The target is a DUF7736 domain-containing protein from Sphingomonadaceae.

Target sequence: MEQRLAARQFTKEEAVAFAEEGKWSSLSPSERGLLQLRQDRLCMPWEKAHEGVTALLGRPVYTHEFADPDSLWAEANGAIPKAQLSDVLAKLSPDALILAVVK

Starting nanobody: EVQLVESGGGLVQPGGSLRLSCAASGGDLSDFNVGWFRQAPGKEREFVAAINDDVDFTAYADSVKGRFTISADNSKNTAYLQMNSLKPEDTAVYYCAKIGFGRGADWGQGTLVTVSS

Predicted starting complex, target first:
Amino acid sequence: MEQRLAARQFTKEEAVAFAEEGKWSSLSPSERGLLQLRQDRLCMPWEKAHEGVTALLGRPVYTHEFADPDSLWAEANGAIPKAQLSDVLAKLSPDALILAVVK
Amino acid sequence: EVQLVESGGGLVQPGGSLRLSCAASGGDLSDFNVGWFRQAPGKEREFVAAINDDVDFTAYADSVKGRFTISADNSKNTAYLQMNSLKPEDTAVYYCAKIGFGRGADWGQGTLVTVSS
């Protein structure tokens, strides 16, 4: 089971750039959810992160559940085993790829 | 590390009003979402309201819609919960917490609201 927060975190500037340049849009909703859960800083519009985690978990996810993102991550690991990082890697730019892959 | 401290609780009669405060330190309130939660004796903690500081996003539990208003004042680094038309069933300890993807919130002591005649 991987730790939730990736070893390499977006800086504030990187997260803003990733979000504003729309780099998240090449990912599926569930892939957006996976990426966002592994970052401490919001790197896409809130609505897209929320939609992504909802798709990742396959159930409605209320805003207040994000008071405990570690629980959301634990559920994701139990429910969605393996398509995760490999599929995300295939769709990200080189800079975002490094952030998504590095533990 | 952001710390959130609740205040403003007290004893109020049914139909009364009260405003709770959630003061942030160690970080800017504008950098994260804040939510209010409450826990009545013998019950699980439940969601009350949330605000996103970057957009006009607010969300409320059905039981408080139309009566409670969440807001934020970034110049004072404080979020507020305005509670109107209070009912005995609103009696609970109220907590504010960070909502988001970073490290989870440490729940504070909360602030007690008692609605009683």

Every structure, contact and outcome described here is computed by a model, and none has been measured.

Problem: The first round tries N33M + F101M + R103Q. Residues are counted straight along each chain. In the binder, N33 sits in CDR1 and only grazes the target's W46. F101, in CDR3, lies against Q36, L37, L42, W46, A49 and F66, and its backbone hydrogen-bonds to R4. R103, also in CDR3, lightly meets R4. Is the trio a better predicted binder than the start?

Solution: No, it is a much poorer predicted binder, and the starting design remains the current lead. The model cannot settle on how the variant sits, so no new contacts can be read. A likely reason is that methionine lacks the aromatic ring F101 lays across the target, though the three mutations are not separated.

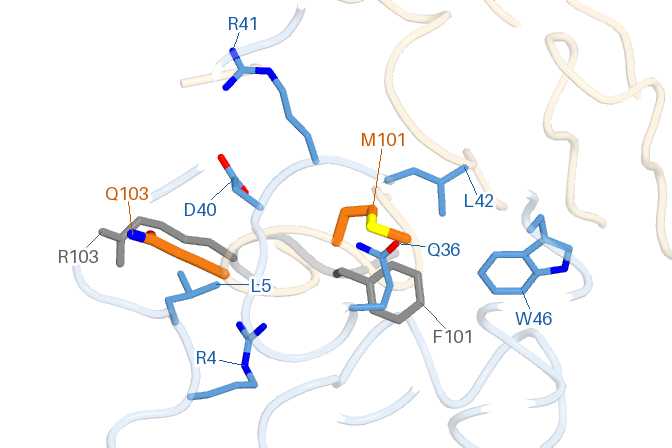
Close-up of F101M and R103Q near the target's R4, Q36, L42 and W46, with old side chains gray, new ones orange and target residues blue. In every panel, a dashed line is a polar contact in that particular model; the text counts only contacts that most of the models share.

Problem: The next round makes I99R + F101I + G102W, all in CDR3. I99 rests against the target's T63, F66 and A67. F101 has the broad contact described above, and the backbone of G102 hydrogen-bonds to R4. What happens to predicted binding?

Solution: The mutations are expected to reduce affinity greatly, so the lead is unchanged. Again the binding position is too uncertain to list contacts. R99 would bring a positive charge to a patch that includes the nonpolar F66 and A67, which probably hurts, but its share of the drop is unknown.

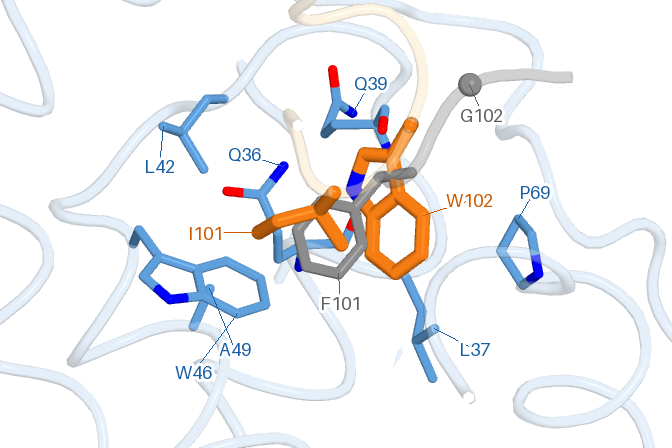
Close-up of F101I and G102W near the target's Q36, L37, Q39, L42 and W46.

Problem: Now the changes move mostly to the other loops: N33D + N52S + F57A. N33 in CDR1 and N52 in CDR2 each graze the target's W46, while F57 in CDR2 grazes T63. Can such lightly engaged positions be swapped freely?

Solution: Not in this combination. It is a far poorer predicted binder, with no dependable placement on the target, and the starting design still leads. All three original touches are slight, so the contacts do not explain so large a fall.

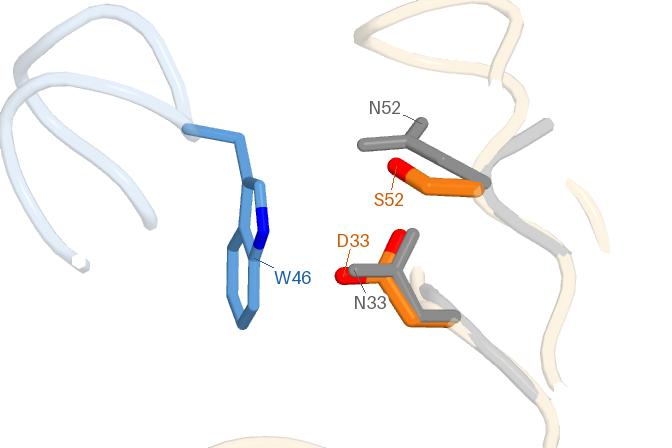
Close-up of N33D and N52S beside the target's W46, with the variant laid onto the current lead's pose.

Problem: This round combines N33L + G100N + F101M. N33 grazes W46. G100, in CDR3, pairs backbone to backbone with the target's F66 through a hydrogen bond, and F101 is the widely buried CDR3 residue. Does the set enhance predicted affinity?

Solution: It is expected to reduce affinity by a large margin, and the lead does not move. The model offers no trustworthy arrangement for the variant. Losing the aromatic ring at 101 may again matter, but L33 and N100 changed too, so the blame is shared.

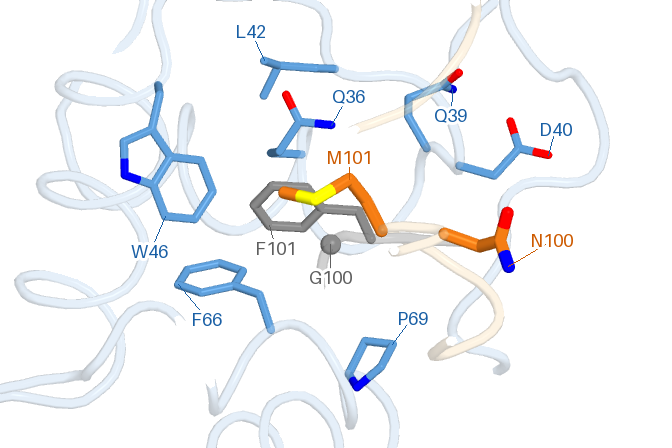
Close-up of F101M and G100N near the target's Q36, L42, W46 and F66.

Problem: Two neighbors late in CDR3 change next: R103H + G104D. R103 lightly meets the target's R4, and G104 skims A67 and P69. How does the pair compare with the current lead?

Solution: It is a much poorer predicted binder, so the start is kept. No reliable contacts emerge for H103 or D104. One plausible cause is the negative charge of aspartate arriving beside nonpolar A67 and P69, although the histidine cannot be ruled out.

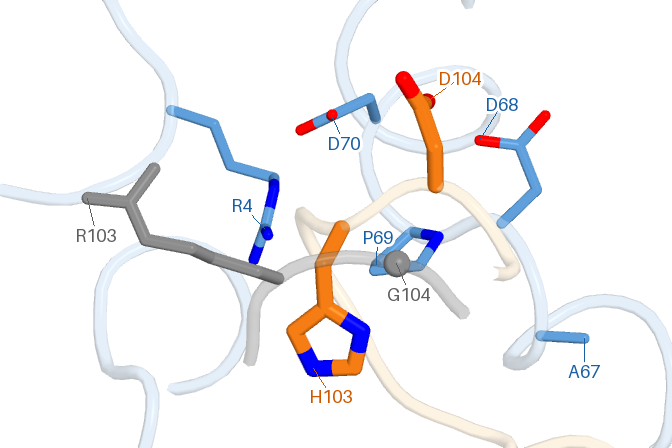
Close-up of G104D and R103H near the target's R4, A67 and P69, with the variant laid onto the current lead's pose.

Problem: Consider N33D + R103I, one mutation in CDR1 and one in CDR3. N33 has its slight touch on W46, and R103 has its slight touch on R4. Does changing both help?

Solution: The pair is expected to reduce affinity strongly, and the lead stays put. Where the variant would sit is unclear. D33 would bring a charge toward the largely nonpolar side chain of W46, which may contribute, but such light contacts leave most of the drop unexplained.

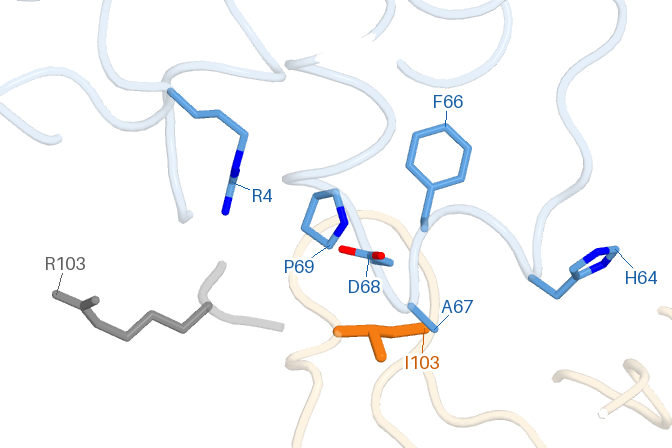
Close-up of R103I near the target's R4, F66, A67 and P69, with the variant laid onto the current lead's pose.

Problem: Three aromatic residues go in together: N33F + I99F + F101Y. N33 grazes W46, I99 rests against T63, F66 and A67, and F101 covers its wide patch while its backbone bonds to R4. What do the new rings do?

Solution: This is a better predicted binder, and it becomes the current lead. F33 now lies against W46 and T63. F99 trades T63 for H64 and keeps F66 and A67. Y101 holds Q36, L42 and W46 and adds R41, but gives up its other contacts. Elsewhere V55 reaches W46, R103 reaches D40, and G102 pairs backbone to backbone with Q39, while G100 loses its bond with F66. The added aromatic surface near W46 probably helps, with credit shared among the three.

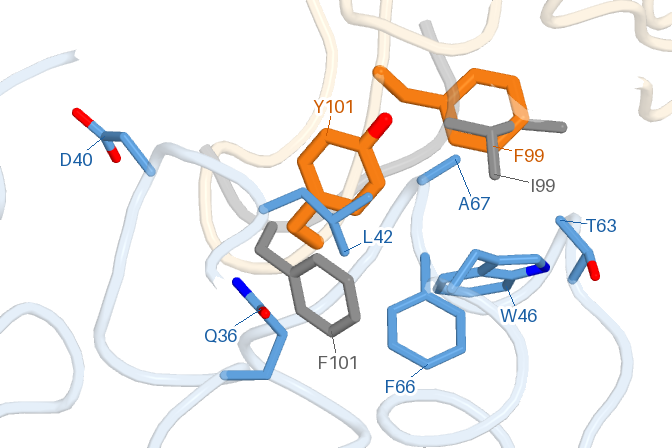
Close-up of F101Y and I99F near the target's Q36, L42, W46, F66 and A67.

Problem: From this new lead, the round is D31N + G102V + A105L. D31 in CDR1 forms a salt bridge with the target's K12. In CDR3, the backbone of G102 hydrogen-bonds to R4 and Q39, and A105 sits against A67. Can the interface absorb all three?

Solution: The prediction says no: affinity is expected to fall far, and the lead is retained. The variant's contacts cannot be resolved. Asparagine carries no charge, so it cannot keep the salt bridge with K12. That is a likely part of the loss, alongside two bulkier CDR3 side chains.

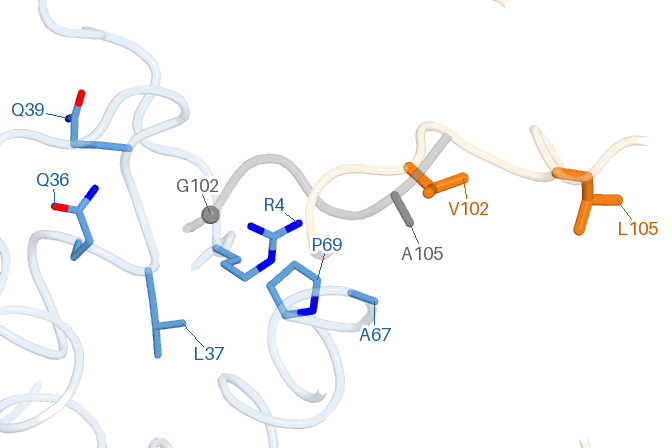
Close-up of G102V and A105L near the target's R4, Q39, A67 and P69, with the variant laid onto the current lead's pose.

Problem: Y101R + G102P alters the CDR3 tip. Y101 touches the target's Q36, R41, L42 and W46, and the backbone of G102 bonds to R4 and Q39. Is this a better or a poorer predicted binder?

Solution: Much poorer, leaving the lead as it was. The model finds no convincing position for either new residue. R101 would put a positive charge where Y101 meets the positively charged R41, a probable source of repulsion, though P102 may be equally at fault.

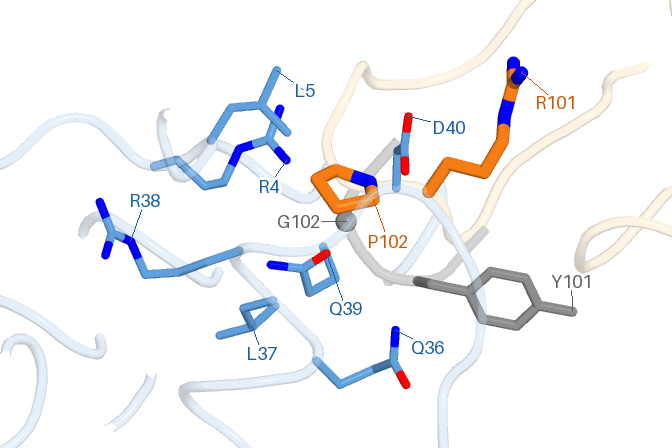
Close-up of G102P and Y101R near the target's R4, Q36, Q39 and D40.

Problem: Would more aromatic surface help further along CDR3? The round is R103F + G104F. R103 lies against the target's D40, and G104 skims F66, A67 and P69.

Solution: The double mutation is expected to reduce affinity greatly, and the lead holds. Its fit to the target remains unresolved. Phenylalanine has no positive charge to complement D40, which may explain some of the drop, while the effect of F104 alone is unknown.

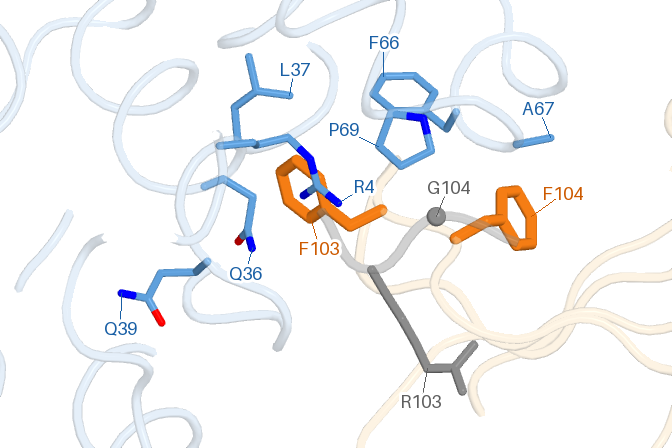
Close-up of R103F and G104F near the target's R4, Q39, F66, A67 and P69.

Problem: F33L + V55T + Y101R touches one loop each: CDR1, CDR2 and CDR3. F33 lies against W46 and T63, V55 against W46, and Y101 against Q36, R41, L42 and W46. What follows from changing all three?

Solution: A far poorer predicted binder follows, and the lead is unchanged. No contact of the variant can be trusted. All three original residues meet W46, so a weakened hold on that tryptophan is a reasonable inference, but the round cannot say which mutation matters most.

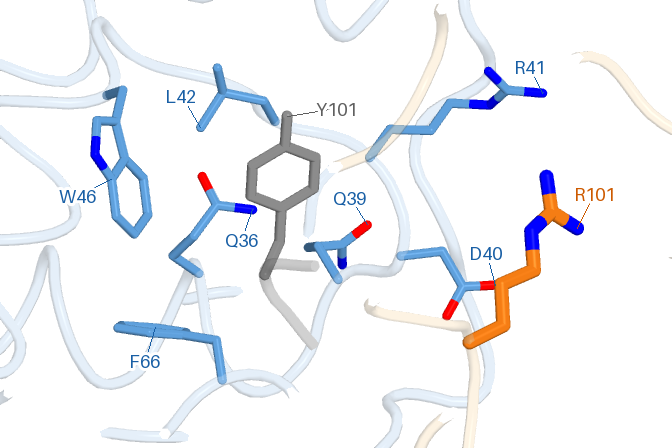
Close-up of Y101R near the target's Q36, R41, L42 and W46, with the variant laid onto the current lead's pose.

Problem: F57L + Y101Q replaces two aromatic residues. F57, in CDR2, sits against the target's T63, and Y101, in CDR3, spans Q36, R41, L42 and W46. Does the current lead need both rings?

Solution: Removing them together is expected to cut affinity sharply, so the lead stands. The computed placement is too vague to give contacts. Glutamine can offer no aromatic surface to W46, a likely weakness, but L57 changed at the same time.

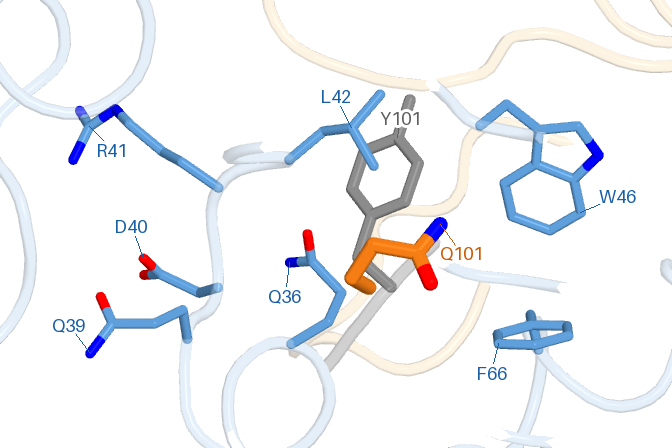
Close-up of Y101Q near the target's Q36, R41, L42 and W46.

Problem: V55F + G104L enlarges one side chain in CDR2 and one in CDR3. V55 rests against W46, while G104 skims F66, A67 and P69. Is there room for both?

Solution: The pair is a better predicted binder and takes over as the current lead. F55 now covers L42 as well as W46. L104 exchanges its earlier light touches for one on R4. F37, in the framework, gains A67, just as A105 loses it. The larger nonpolar surface of F55 is the likelier help, but the two mutations were not tested apart.

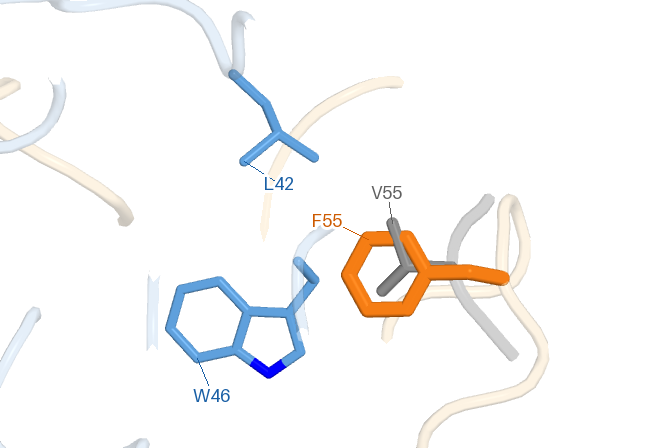
Close-up of V55F near the target's L42 and W46.

Problem: Against this newer lead comes F32H + F57I. F32, in CDR1, grazes the target's D40 and R41, and F57, in CDR2, sits against T63. Can a polar ring and a smaller nonpolar side chain do better?

Solution: They give a much poorer predicted binder, and the lead is kept. H32's side chain gains a hydrogen bond to the backbone of D40, and I57 moves from T63 to W46. Meanwhile D31 loses its salt bridge with K12, and Y101 loses R41. The lost charge pairing probably outweighs the gain.

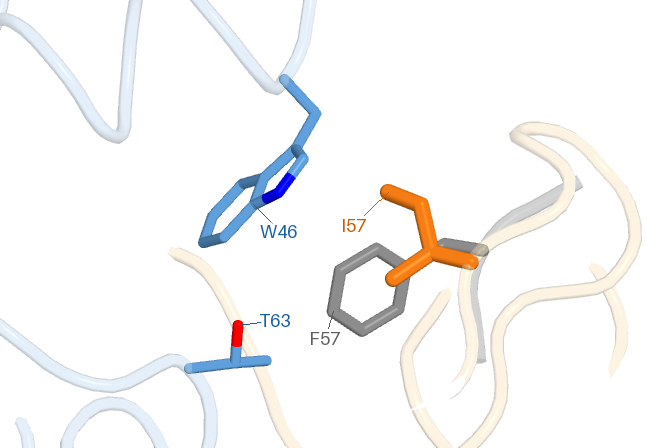
Close-up of F57I near the target's W46 and T63.

Problem: Y101F + L104P returns position 101 to the starting residue, within the improved design. Y101 meets Q36, R41, L42 and W46, and L104 grazes R4. Does phenylalanine still suit this spot?

Solution: In this pairing, affinity is expected to drop greatly, and the lead survives. F101 recovers A49 and F66 but gives up R41. P104 skims R4, A67 and P69, and A105 both rests against A67 and pairs with its backbone. However, D31 loses its salt bridge with K12, and G102 its backbone bond with Q39. Those polar losses may matter more than the added contacts.

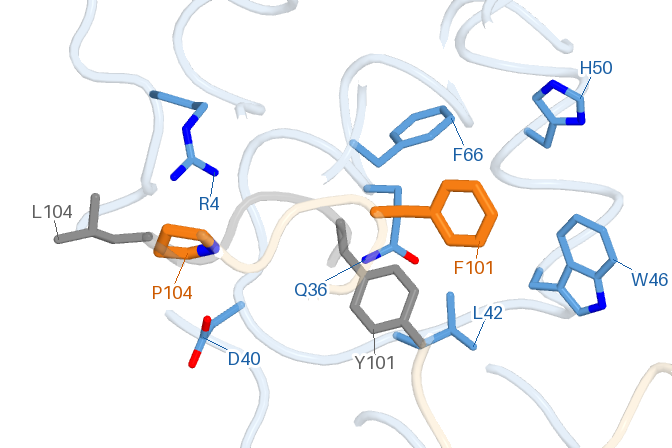
Close-up of Y101F and L104P near the target's R4, Q36, L42, W46 and F66.

Problem: Y101F appears again, now as Y101F + R103S. Y101 has the same four partners, and R103 lies against the target's D40. How does this CDR3 pair fare?

Solution: It is a far poorer predicted binder, so nothing is carried forward. This time the model gives no usable picture of the contacts. Serine lacks the positive charge that suits D40, a possible reason, but F101 shares the round.

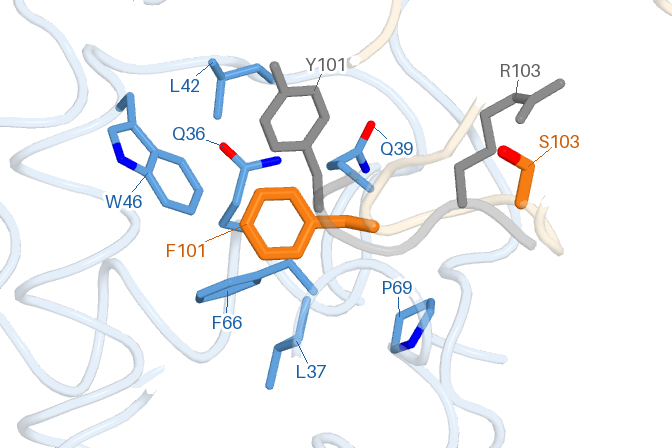
Close-up of Y101F and R103S near the target's Q36, Q39, L42, W46 and F66.

Problem: The round F32N + G102I + L104M changes CDR1 once and CDR3 twice. F32 grazes D40 and R41, G102 pairs with the backbone of Q39, and L104 grazes R4. Will the interface hold?

Solution: The trio is expected to reduce affinity strongly, and the lead remains. The binder shifts on the target. I102 now pairs with the backbone of D40 and lies against D40 and R41, N32 and M104 keep no lasting contact, and F99 loses H64. Nonpolar isoleucine beside two charged residues is a likely mismatch.

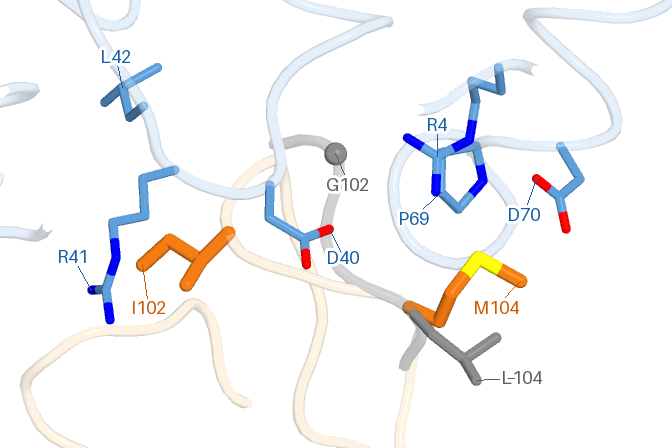
Close-up of G102I and L104M near the target's R4, D40, R41 and L42, with the old binder laid onto the new pose.

Problem: F33H + F57Q replaces an aromatic residue in CDR1 and another in CDR2. F33 lies against W46 and T63, and F57 against T63. Can more polar side chains take their place?

Solution: Together they make a much poorer predicted binder, and the lead is not replaced. The binder shifts again. H33 keeps T63 but loses W46, and Q57 holds nothing steadily. R103 forms a salt bridge with D40 but comes close to the like charge of R41, and G102 pairs with the backbone of L42. D31 loses K12, F55 loses W46, and Y101 loses Q36. Histidine's smaller, more polar ring probably suits W46 less well.

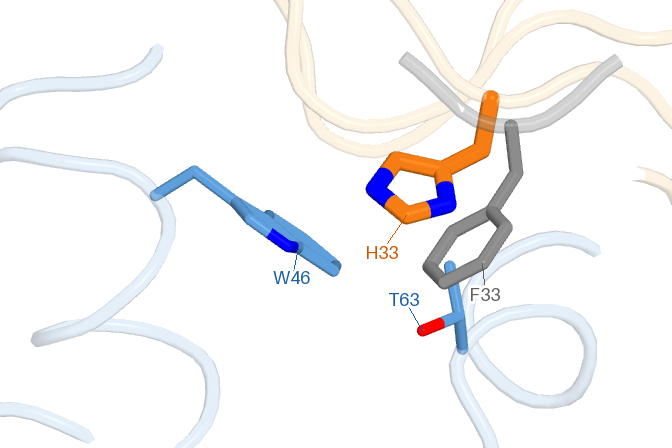
Close-up of F33H near the target's W46 and T63, with the old binder laid onto the new pose.

Best design overall: EVQLVESGGGLVQPGGSLRLSCAASGGDLSDFFVGWFRQAPGKEREFVAAINDDFDFTAYADSVKGRFTISADNSKNTAYLQMNSLKPEDTAVYYCAKFGYGRLADWGQGTLVTVSS

This is the V55F + G104L design, which also carries N33F, I99F and F101Y. It is a far better predicted binder than the start, though its modelled interface earns only moderate confidence.

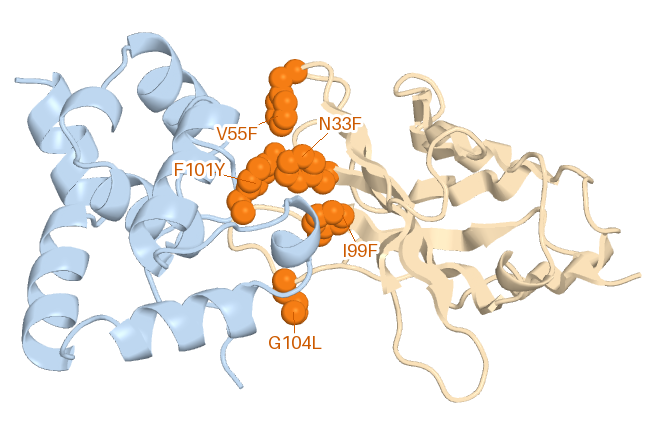
The whole final complex, with the target pale blue, the binder pale orange and the side chains that differ from the start shown as orange spheres.

What does this target want from a binder? The predictions favor aromatic side chains around W46 and L42. Phenylalanine at 33 and 55 and tyrosine at 101 fill that role. Leucine, methionine, aspartate and histidine at 33 all appear in poorer designs, as does threonine at 55. At 101, methionine, isoleucine, arginine and glutamine do too, and so does a return to phenylalanine in the improved design. Position 99 favors a nonpolar residue against F66 and A67, with phenylalanine in the best design and arginine in a poor one.

Charge matters at the edges. Keep D31 to face K12, and R103 to face D40: every replacement tried at either position sits in a poorer design. Keep G102 small, since tryptophan, valine, proline and isoleucine all accompany large drops. F57 is also best left alone on present evidence. At 104, leucine is accepted, but its light contact gives little reason why, and aspartate, phenylalanine, proline and methionine do not fare well. F37 and F47 support the interface near H64, but no round changes them.

Avoid placing charge against the nonpolar patches or trading away the aromatic contacts at W46. Because every round combines mutations, these are leanings for each position, not isolated effects.